# Nanobody design against a Bacillaceae cytoplasmic protein

Target, a cytoplasmic protein from Bacillaceae (possibly one domain of it): MRFPKDEDGQTLELLYKNGVDFNKKHQLDFFIVLENEKDAFELGRELEERNFMFTIEEDPETKEWVCCVTKEMYLDYDEIVSFQKELNKLSKPFNGYCDGWGTLVE

Starting binder, a 118-residue nanobody: EVQLVESGGGVVQPGGSLRLSCAASGFPLRYSATAWYRQAAGIERELIASIIGGGITNYVDSVKGRFTISRDNSENTMYLQMNSLRAEDTGLYYCARINRRSSRPDYWGQGTLVTVSS

Co-folded model of the target and the binder:
Amino acid sequence: MRFPKDEDGQTLELLYKNGVDFNKKHQLDFFIVLENEKDAFELGRELEERNFMFTIEEDPETKEWVCCVTKEMYLDYDEIVSFQKELNKLSKPFNGYCDGWGTLVE
Amino acid sequence: EVQLVESGGGVVQPGGSLRLSCAASGFPLRYSATAWYRQAAGIERELIASIIGGGITNYVDSVKGRFTISRDNSENTMYLQMNSLRAEDTGLYYCARINRRSSRPDYWGQGTLVTVSS
């Protein structure tokens, strides 16, 4: 199985080597970091209007504001990169950026 | 400040019902992942039900069909409706907020005691 050499490709390679089934959809979690509560909840209103599944929390240890967007999708490099670009565009007006993704399924 | 406060525990006979409440402050439940945990004597807290984001719920097999998790976003309160209670449901019931990055609780309530006995 061939994977790109960037961070997204390395994550996919790890999942593949751990036996995750790439022929079915998985619940992927995408993490967006925001600077403050106001920005986080303004992003939340935008995501709610677009019917995304998400949560917003301030991490009690790091004090970061984190929005976790969950989407059911294939473990496909182009789809994952494309969705991260969409999330970055939605987050930029609120000083947010996508800070990785993962799935609990292995 | 994030706080979770449980209420509604008590003594009930087998087959009975109770409704637990978890009042949240310092964060909105509608944008959160939150859950009920149960702790019987001498055992670790166990996850029994969760609710996230747009209202997606999950239950462990031992309570499925008997317990219903819900929330009222306007009152910022989560509920656990417990029906067909059994002696093994006895324990301290906690509500918790789940950190989505770690998949672990980051805030807990103080717990409310449920006793199922004749």

The site on the target spans strands, including M53 to D59, a helix bearing F41 and E48, and loops around P60 and L104. Numbering runs sequentially along each chain, not by an antibody scheme, and residues belong to the binder unless assigned to the target.

All structures and binding effects here are computed, not measured. Each design adds mutations to the current lead, the best design so far.

## CDR3 and the target's strands

Q: R101 lies against target F31 and forms a salt bridge with target D99, while S103 grazes target L104. Is R101Y/S103F predicted to bind more strongly or more weakly than the starting design?

A: Far more weakly. No reliable binding arrangement emerges. Losing a positive charge beside an acidic surface may matter, but the two mutations cannot be judged separately.

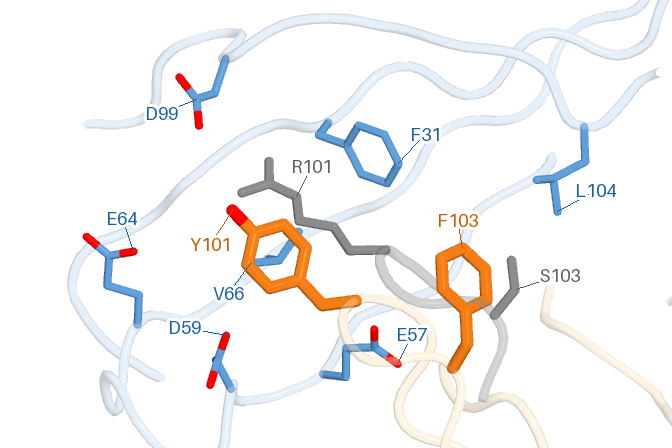
R101Y/S103F, with old side chains in gray, new ones in orange, and target residues including F31, D99 and L104 in blue. The close-ups each come from a single predicted structure, whose polar contacts are dashed; the discussion ignores those that don't recur across predictions.

Q: S103 only brushes the target, whereas Y107 rests on target P60. Is S103N/Y107K predicted to be better, worse or the same?

A: Far worse. N103 makes only marginal contact, K107 finds no lasting partner, and R97 and N99 lose their hydrogen bonds to the target. Despite small gains in CDR1 and CDR2, removing the ring from the target's proline may unsettle CDR3.

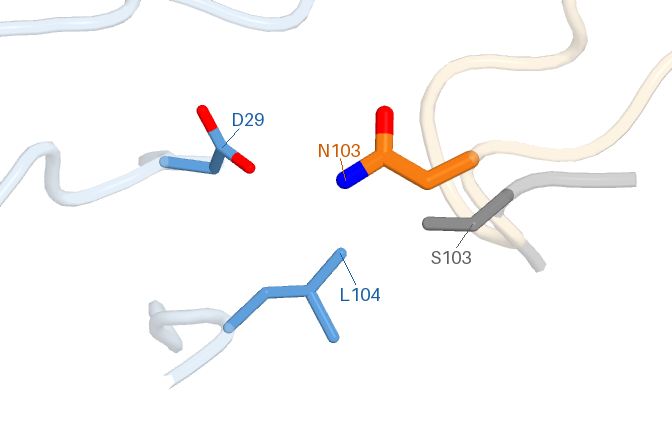
S103N beside target D29 and L104.

Q: N99 hydrogen-bonds to target D59, while R30 and S103 skim target E48 and L104, respectively. Is R30I/N99R/S103Y modelled to bind more tightly than the current lead?

A: No, binding is weaker. R99 meets target P60 and Y103 hydrogen-bonds to target D29, but the bonds to target D59 and the E58 backbone disappear. The losses may outweigh the gains, though no single mutation can be blamed.

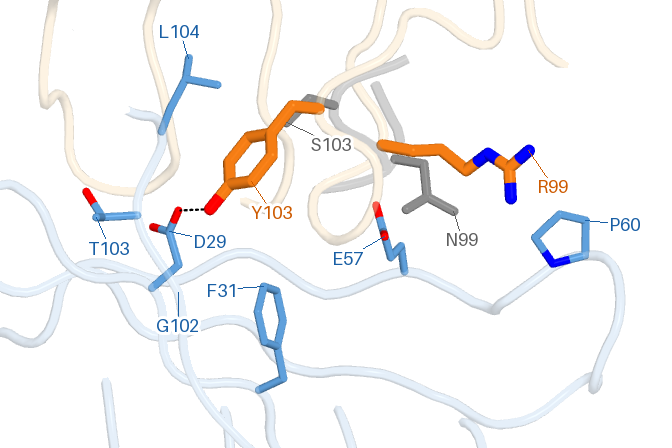
N99R/S103Y with target D29, P60 and L104.

Q: P28 sits on target F41, A33 grazes target T55, and I52 leans on target M53. How is P28M/A33S/I52W expected to change the interaction?

A: It weakens it greatly. These contacts all survive, and the larger W52 also reaches target T70, so the contacts do not explain the drop.

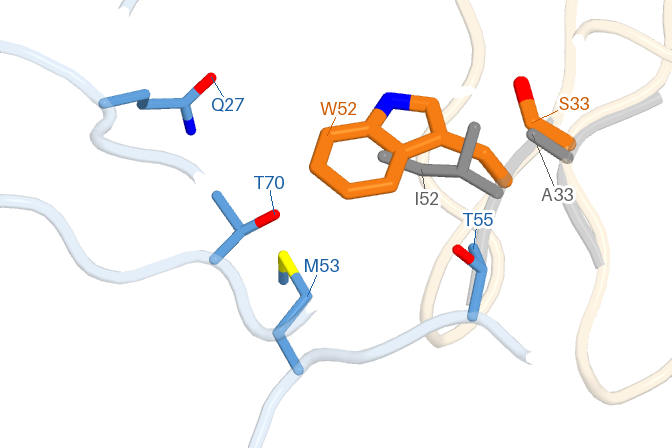
A33S/I52W with target M53, T55 and T70.

Q: R100 forms a salt bridge with target D29, lies across target T55 and C68, and bonds through its backbone to target E57. Is R100Y predicted to lose grip?

A: No, its grip stays about the same, and the mutation is not kept. Y100 retains only target C68, and neighbouring CDR3 residues lose polar contacts. Extra CDR1 packing against the target's helix may compensate.

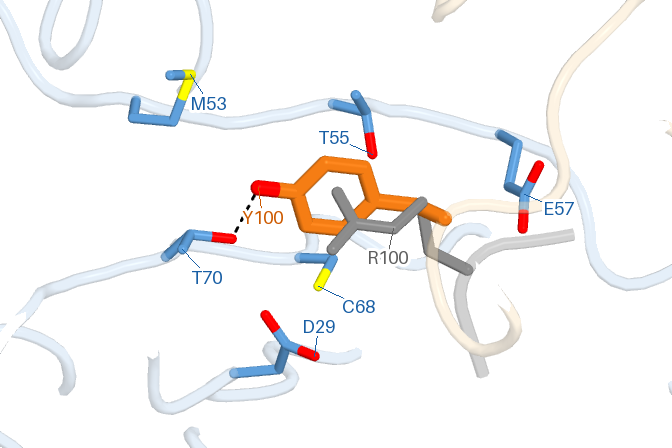
R100Y among target D29, T55, E57 and C68.

Q: The small S103 hardly reaches target L104. What is the predicted effect of S103Y alone?

A: Positive. The ring settles against target L104 and the hydroxyl hydrogen-bonds to target D29, so tyrosine probably spans a gap that serine cannot. This suggests that its companions caused the earlier loss with R30I/N99R/S103Y. The S103Y design becomes the current lead.

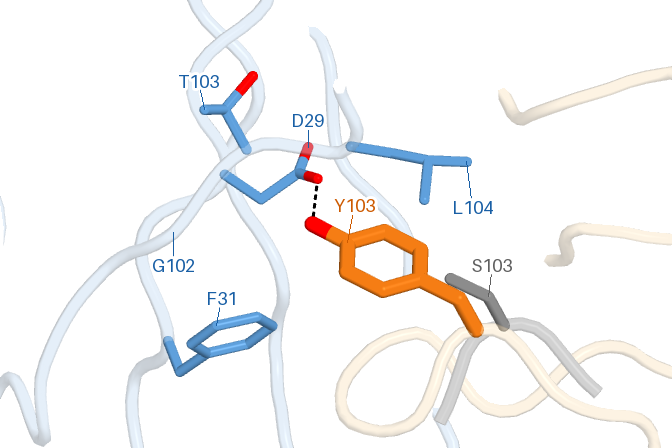
S103Y with target D29, F31 and L104.

## CDR1, CDR2 and the target's loops

Q: Y31 nestles among target F41, E48, F54 and I56, hydrogen-bonding to target E48 and pairing backbones with target I56. Y103 holds target D29 and L104. Is Y31K/Y103V a stronger or weaker predicted binder than the current lead?

A: A far weaker one, with no dependable placement on the target. Lysine and valine probably cannot replace the rings' broad packing, though each mutation's share is unknown.

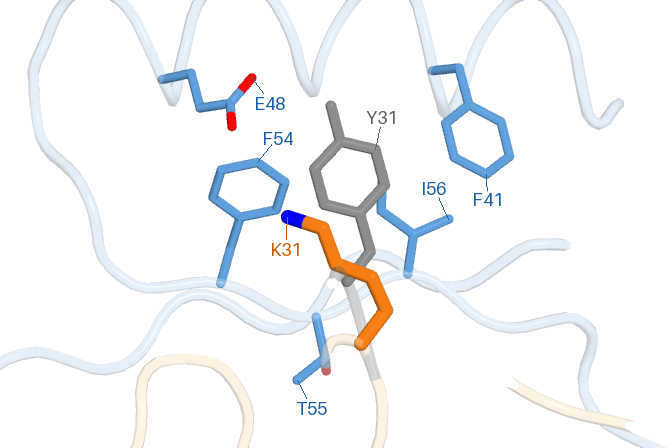
Y31K with target F41, E48, F54 and I56.

Q: S32 lightly touches target T55 and I56, and N99 bonds to target D59. Is the computed binding of S32L/N99Y better, worse or the same?

A: Worse. Y99 keeps that bond and adds packing, as does F27. However, Y31 loses its bond to target E48, R97 releases target E58, and Y107 leaves target P60. The added bulk may displace these neighbours.

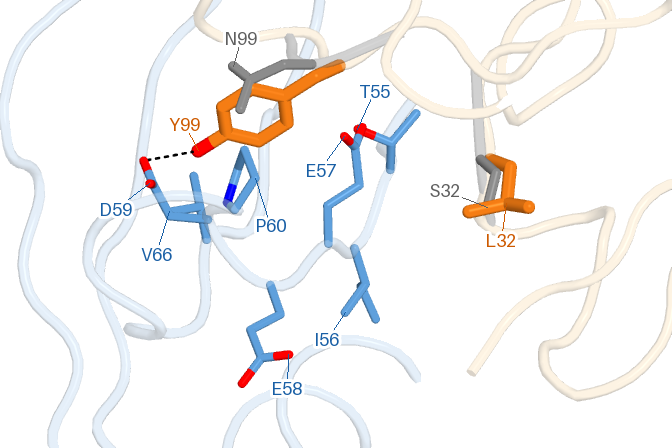
S32L/N99Y along target T55 to P60.

Q: G54 and S102 have no regular target partner, and binder I56 rests against target M53. Is G54E/I56L/S102R predicted to bind more tightly?

A: Yes, and all three mutations enter the current lead. R102 forms salt bridges with target D59 and E61, and R101 gains one with target E64. L56 stays on target M53, while E54 sits near the similarly charged target E48. Charge pairing by R102 is the likeliest benefit, although it is not isolated.

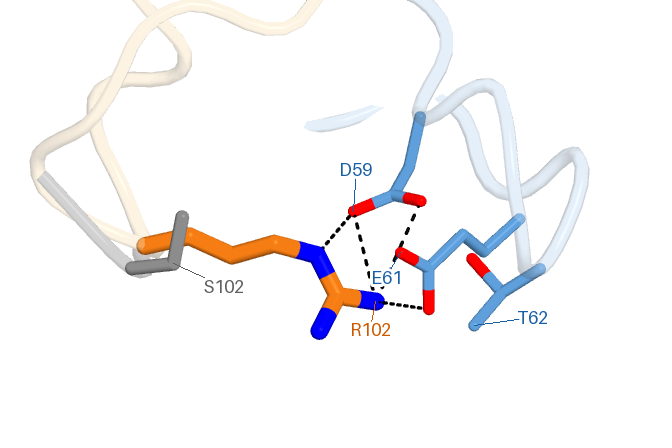
S102R beside target D59, E61 and T62.

Q: Y103 bonds to target D29 and covers target L104. D106 touches target P60, close to the negative charge of target E57. How is Y103F/D106T expected to change the interaction?

A: It weakens it sharply, despite removing that like-charge pairing. F103 keeps target L104 but lacks the hydroxyl for target D29. T106 stays on target P60, Y107 leaves it, and R97 switches backbone partners. Either the missing hydroxyl or a shifted CDR3 base could be responsible.

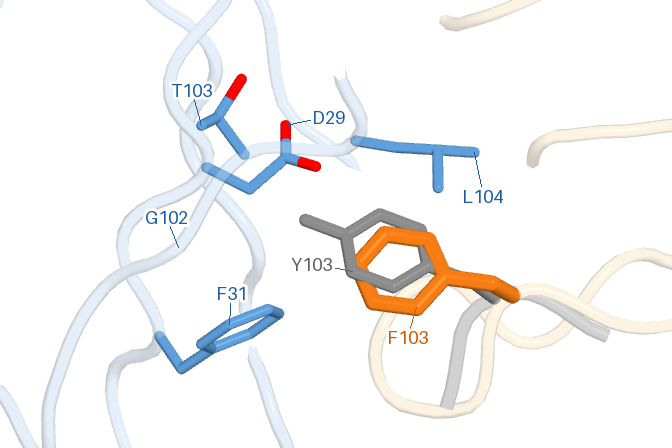
Y103F with target D29 and L104.

Q: In CDR2, L56 contacts target M53, and T57 has no consistent contact. Is L56I/T57I modelled to lose grip?

A: No, its grip tightens, and this design becomes the current lead. The restored I56 still meets target M53, and I57 gains no steady partner, so the contacts leave the improvement unexplained.

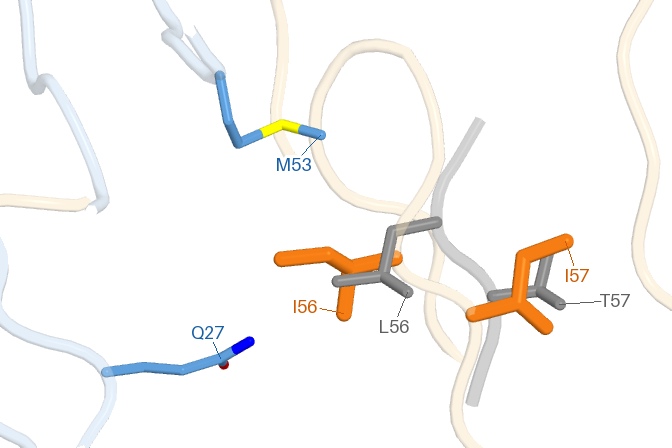
L56I/T57I with target Q27 and M53.

## The target's acidic patches

Q: N99 hydrogen-bonds to target D59. What is the predicted effect of N99K?

A: Negative, and strongly so. No trustworthy complex is modelled, even though lysine complements the nearby acids in charge. Designs with arginine or tyrosine here also lose ground, suggesting that this position suits a compact side chain.

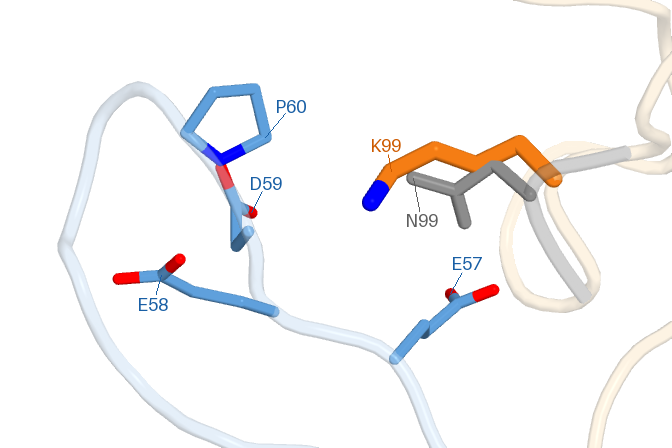
N99K with target E57, E58, D59 and P60.

Q: R101 now forms salt bridges with target D59 and E64 while lying against target F31. Is R101A predicted to be a stronger or weaker binder?

A: A weaker one. Alanine still touches target F31 but cannot pair with acids, which points to charge as an important part of arginine's contribution.

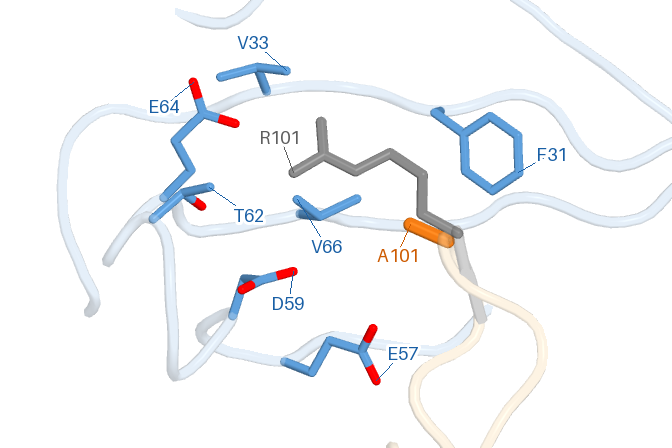
R101A with target F31, D59 and E64.

Q: In the current lead, R30 forms a salt bridge with target E48. Is R30K predicted to be better, worse or the same?

A: About the same. Lysine preserves the bridge, so either positive side chain seems adequate. R30 stays.

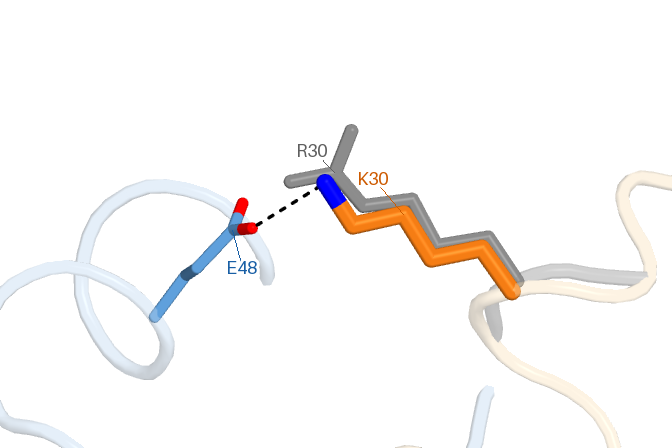
R30K beside target E48.

Q: P28 touches target F41, E54 lies near target E48, and R100 engages target D29, T55, E57, C68 and T70. Is P28I/E54D/R100M computed to bind more tightly?

A: No, binding is essentially unchanged, and the current lead stands. I28 keeps target F41, while M100 keeps target C68 and its backbone bond to target E57. D54 avoids the like charge, perhaps offsetting the lost bridge to target D29. Alternatively, as R100Y suggests, that bridge may be dispensable.

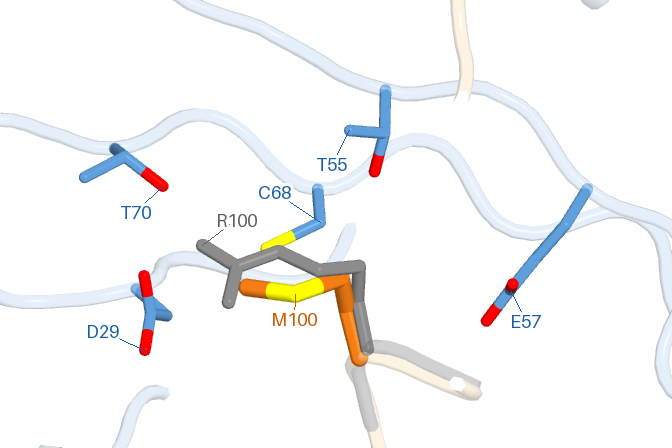
R100M with target D29, E57, C68 and T70.

Q: R102 pairs with target D59 and E61. How is R102K expected to change the interaction?

A: It likely changes little, and R102 stays. K102 makes the same salt bridges, suggesting that charge matters more than shape here. Meanwhile, R101 trades target D59 and E64 for target D99.

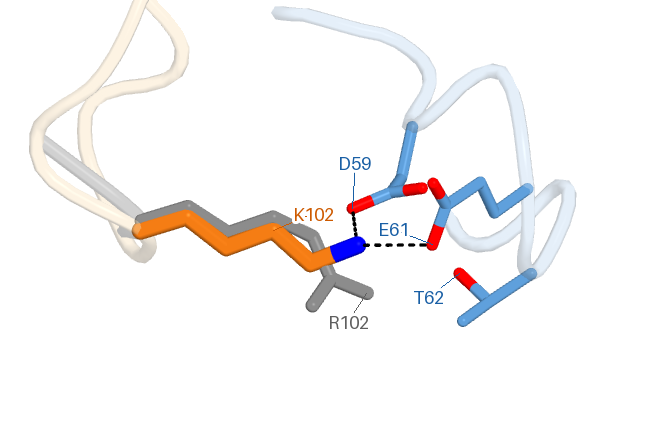
R102K with target D59, E61 and T62.

Q: I98 brushes target E57, R101 engages target F31, D59 and E64, and D106 rests on target P60. Is I98P/R101Q/D106G predicted to lose grip?

A: Yes, severely, with no convincing bound arrangement. Glutamine removes a charge, while proline and glycine may reshape the CDR3 backbone. Their separate effects are unknown.

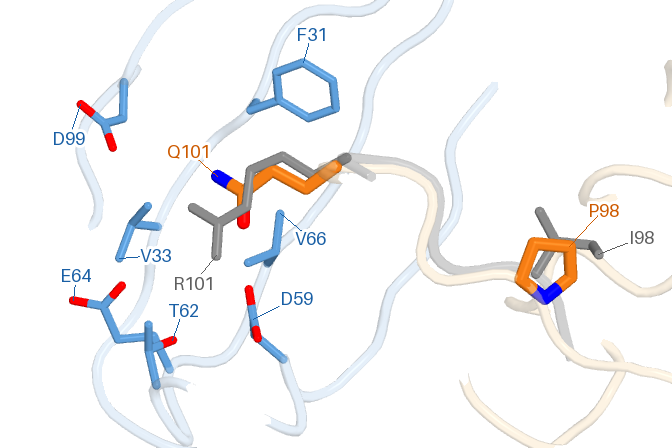
I98P/R101Q with target F31, D59, E64 and D99.

Q: E54 neighbours target E48, R102 bridges to target D59 and E61, and Y103 holds target D29 and L104. What is the predicted effect of E54D/R102T/Y103K?

A: Negative. D54 meets target M53, but T102 has no stable partner, K103 only skims the surface, and R104 loses its salt bridge to target E61. The CDR3 losses probably dominate.

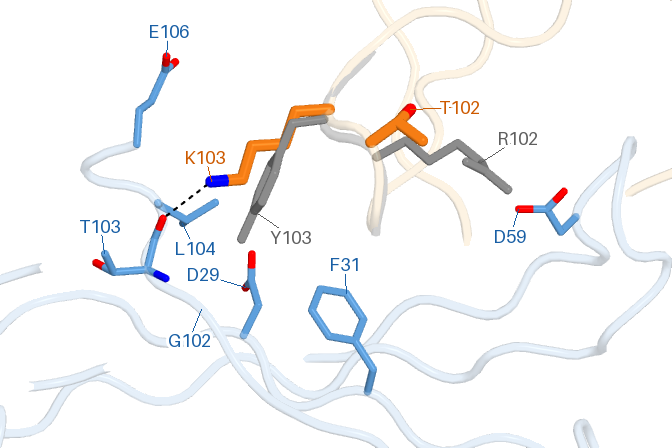
R102T/Y103K with target D29, D59 and L104.

## The whole interface

The best design overall comes from the L56I/T57I step and differs from the start by G54E/T57I/S102R/S103Y. It is predicted to bind far better than the starting nanobody, with a confidently modelled interface.

Final sequence: EVQLVESGGGVVQPGGSLRLSCAASGFPLRYSATAWYRQAAGIERELIASIIGEGIINYVDSVKGRFTISRDNSENTMYLQMNSLRAEDTGLYYCARINRRRYRPDYWGQGTLVTVSS

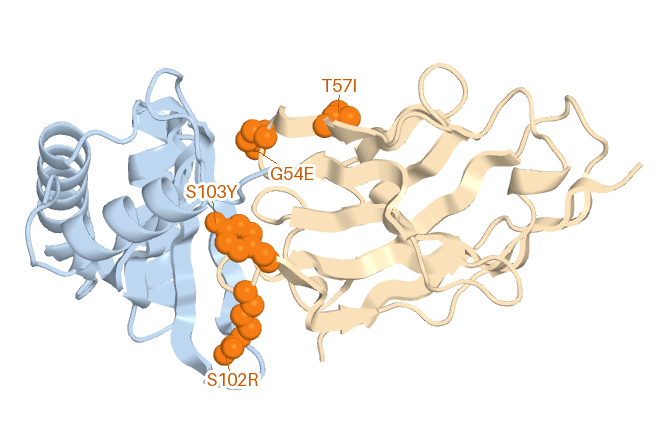
The final complex, with the target in pale blue, the binder in pale orange, and the G54E/T57I/S102R/S103Y side chains as orange spheres.

The predictions favor a binder that meets the target's acidic patch at D59, E61 and E64 with well-placed positive charge: arginine at 101 and arginine or lysine at 102, supported by R104. They also favor tyrosine at 103, combining packing on target L104 with a hydrogen bond to target D29, and the compact asparagine at 99.

Y31 against the target's helix and strand, and Y107 on target P60, appear worth keeping, although that evidence comes from combined mutations. In CDR2, the favored design has isoleucine at 56, against target M53, and at 57. Position 30 accepts lysine, and position 100 tolerates tyrosine or, alongside other mutations, methionine.

The predictions argue against long or bulky side chains at 99, removing the charge at 101, and combinations that strip the interface tyrosines or alter the CDR3 base. Even on this acidic target, added positive charge appears to help only where the side chain fits.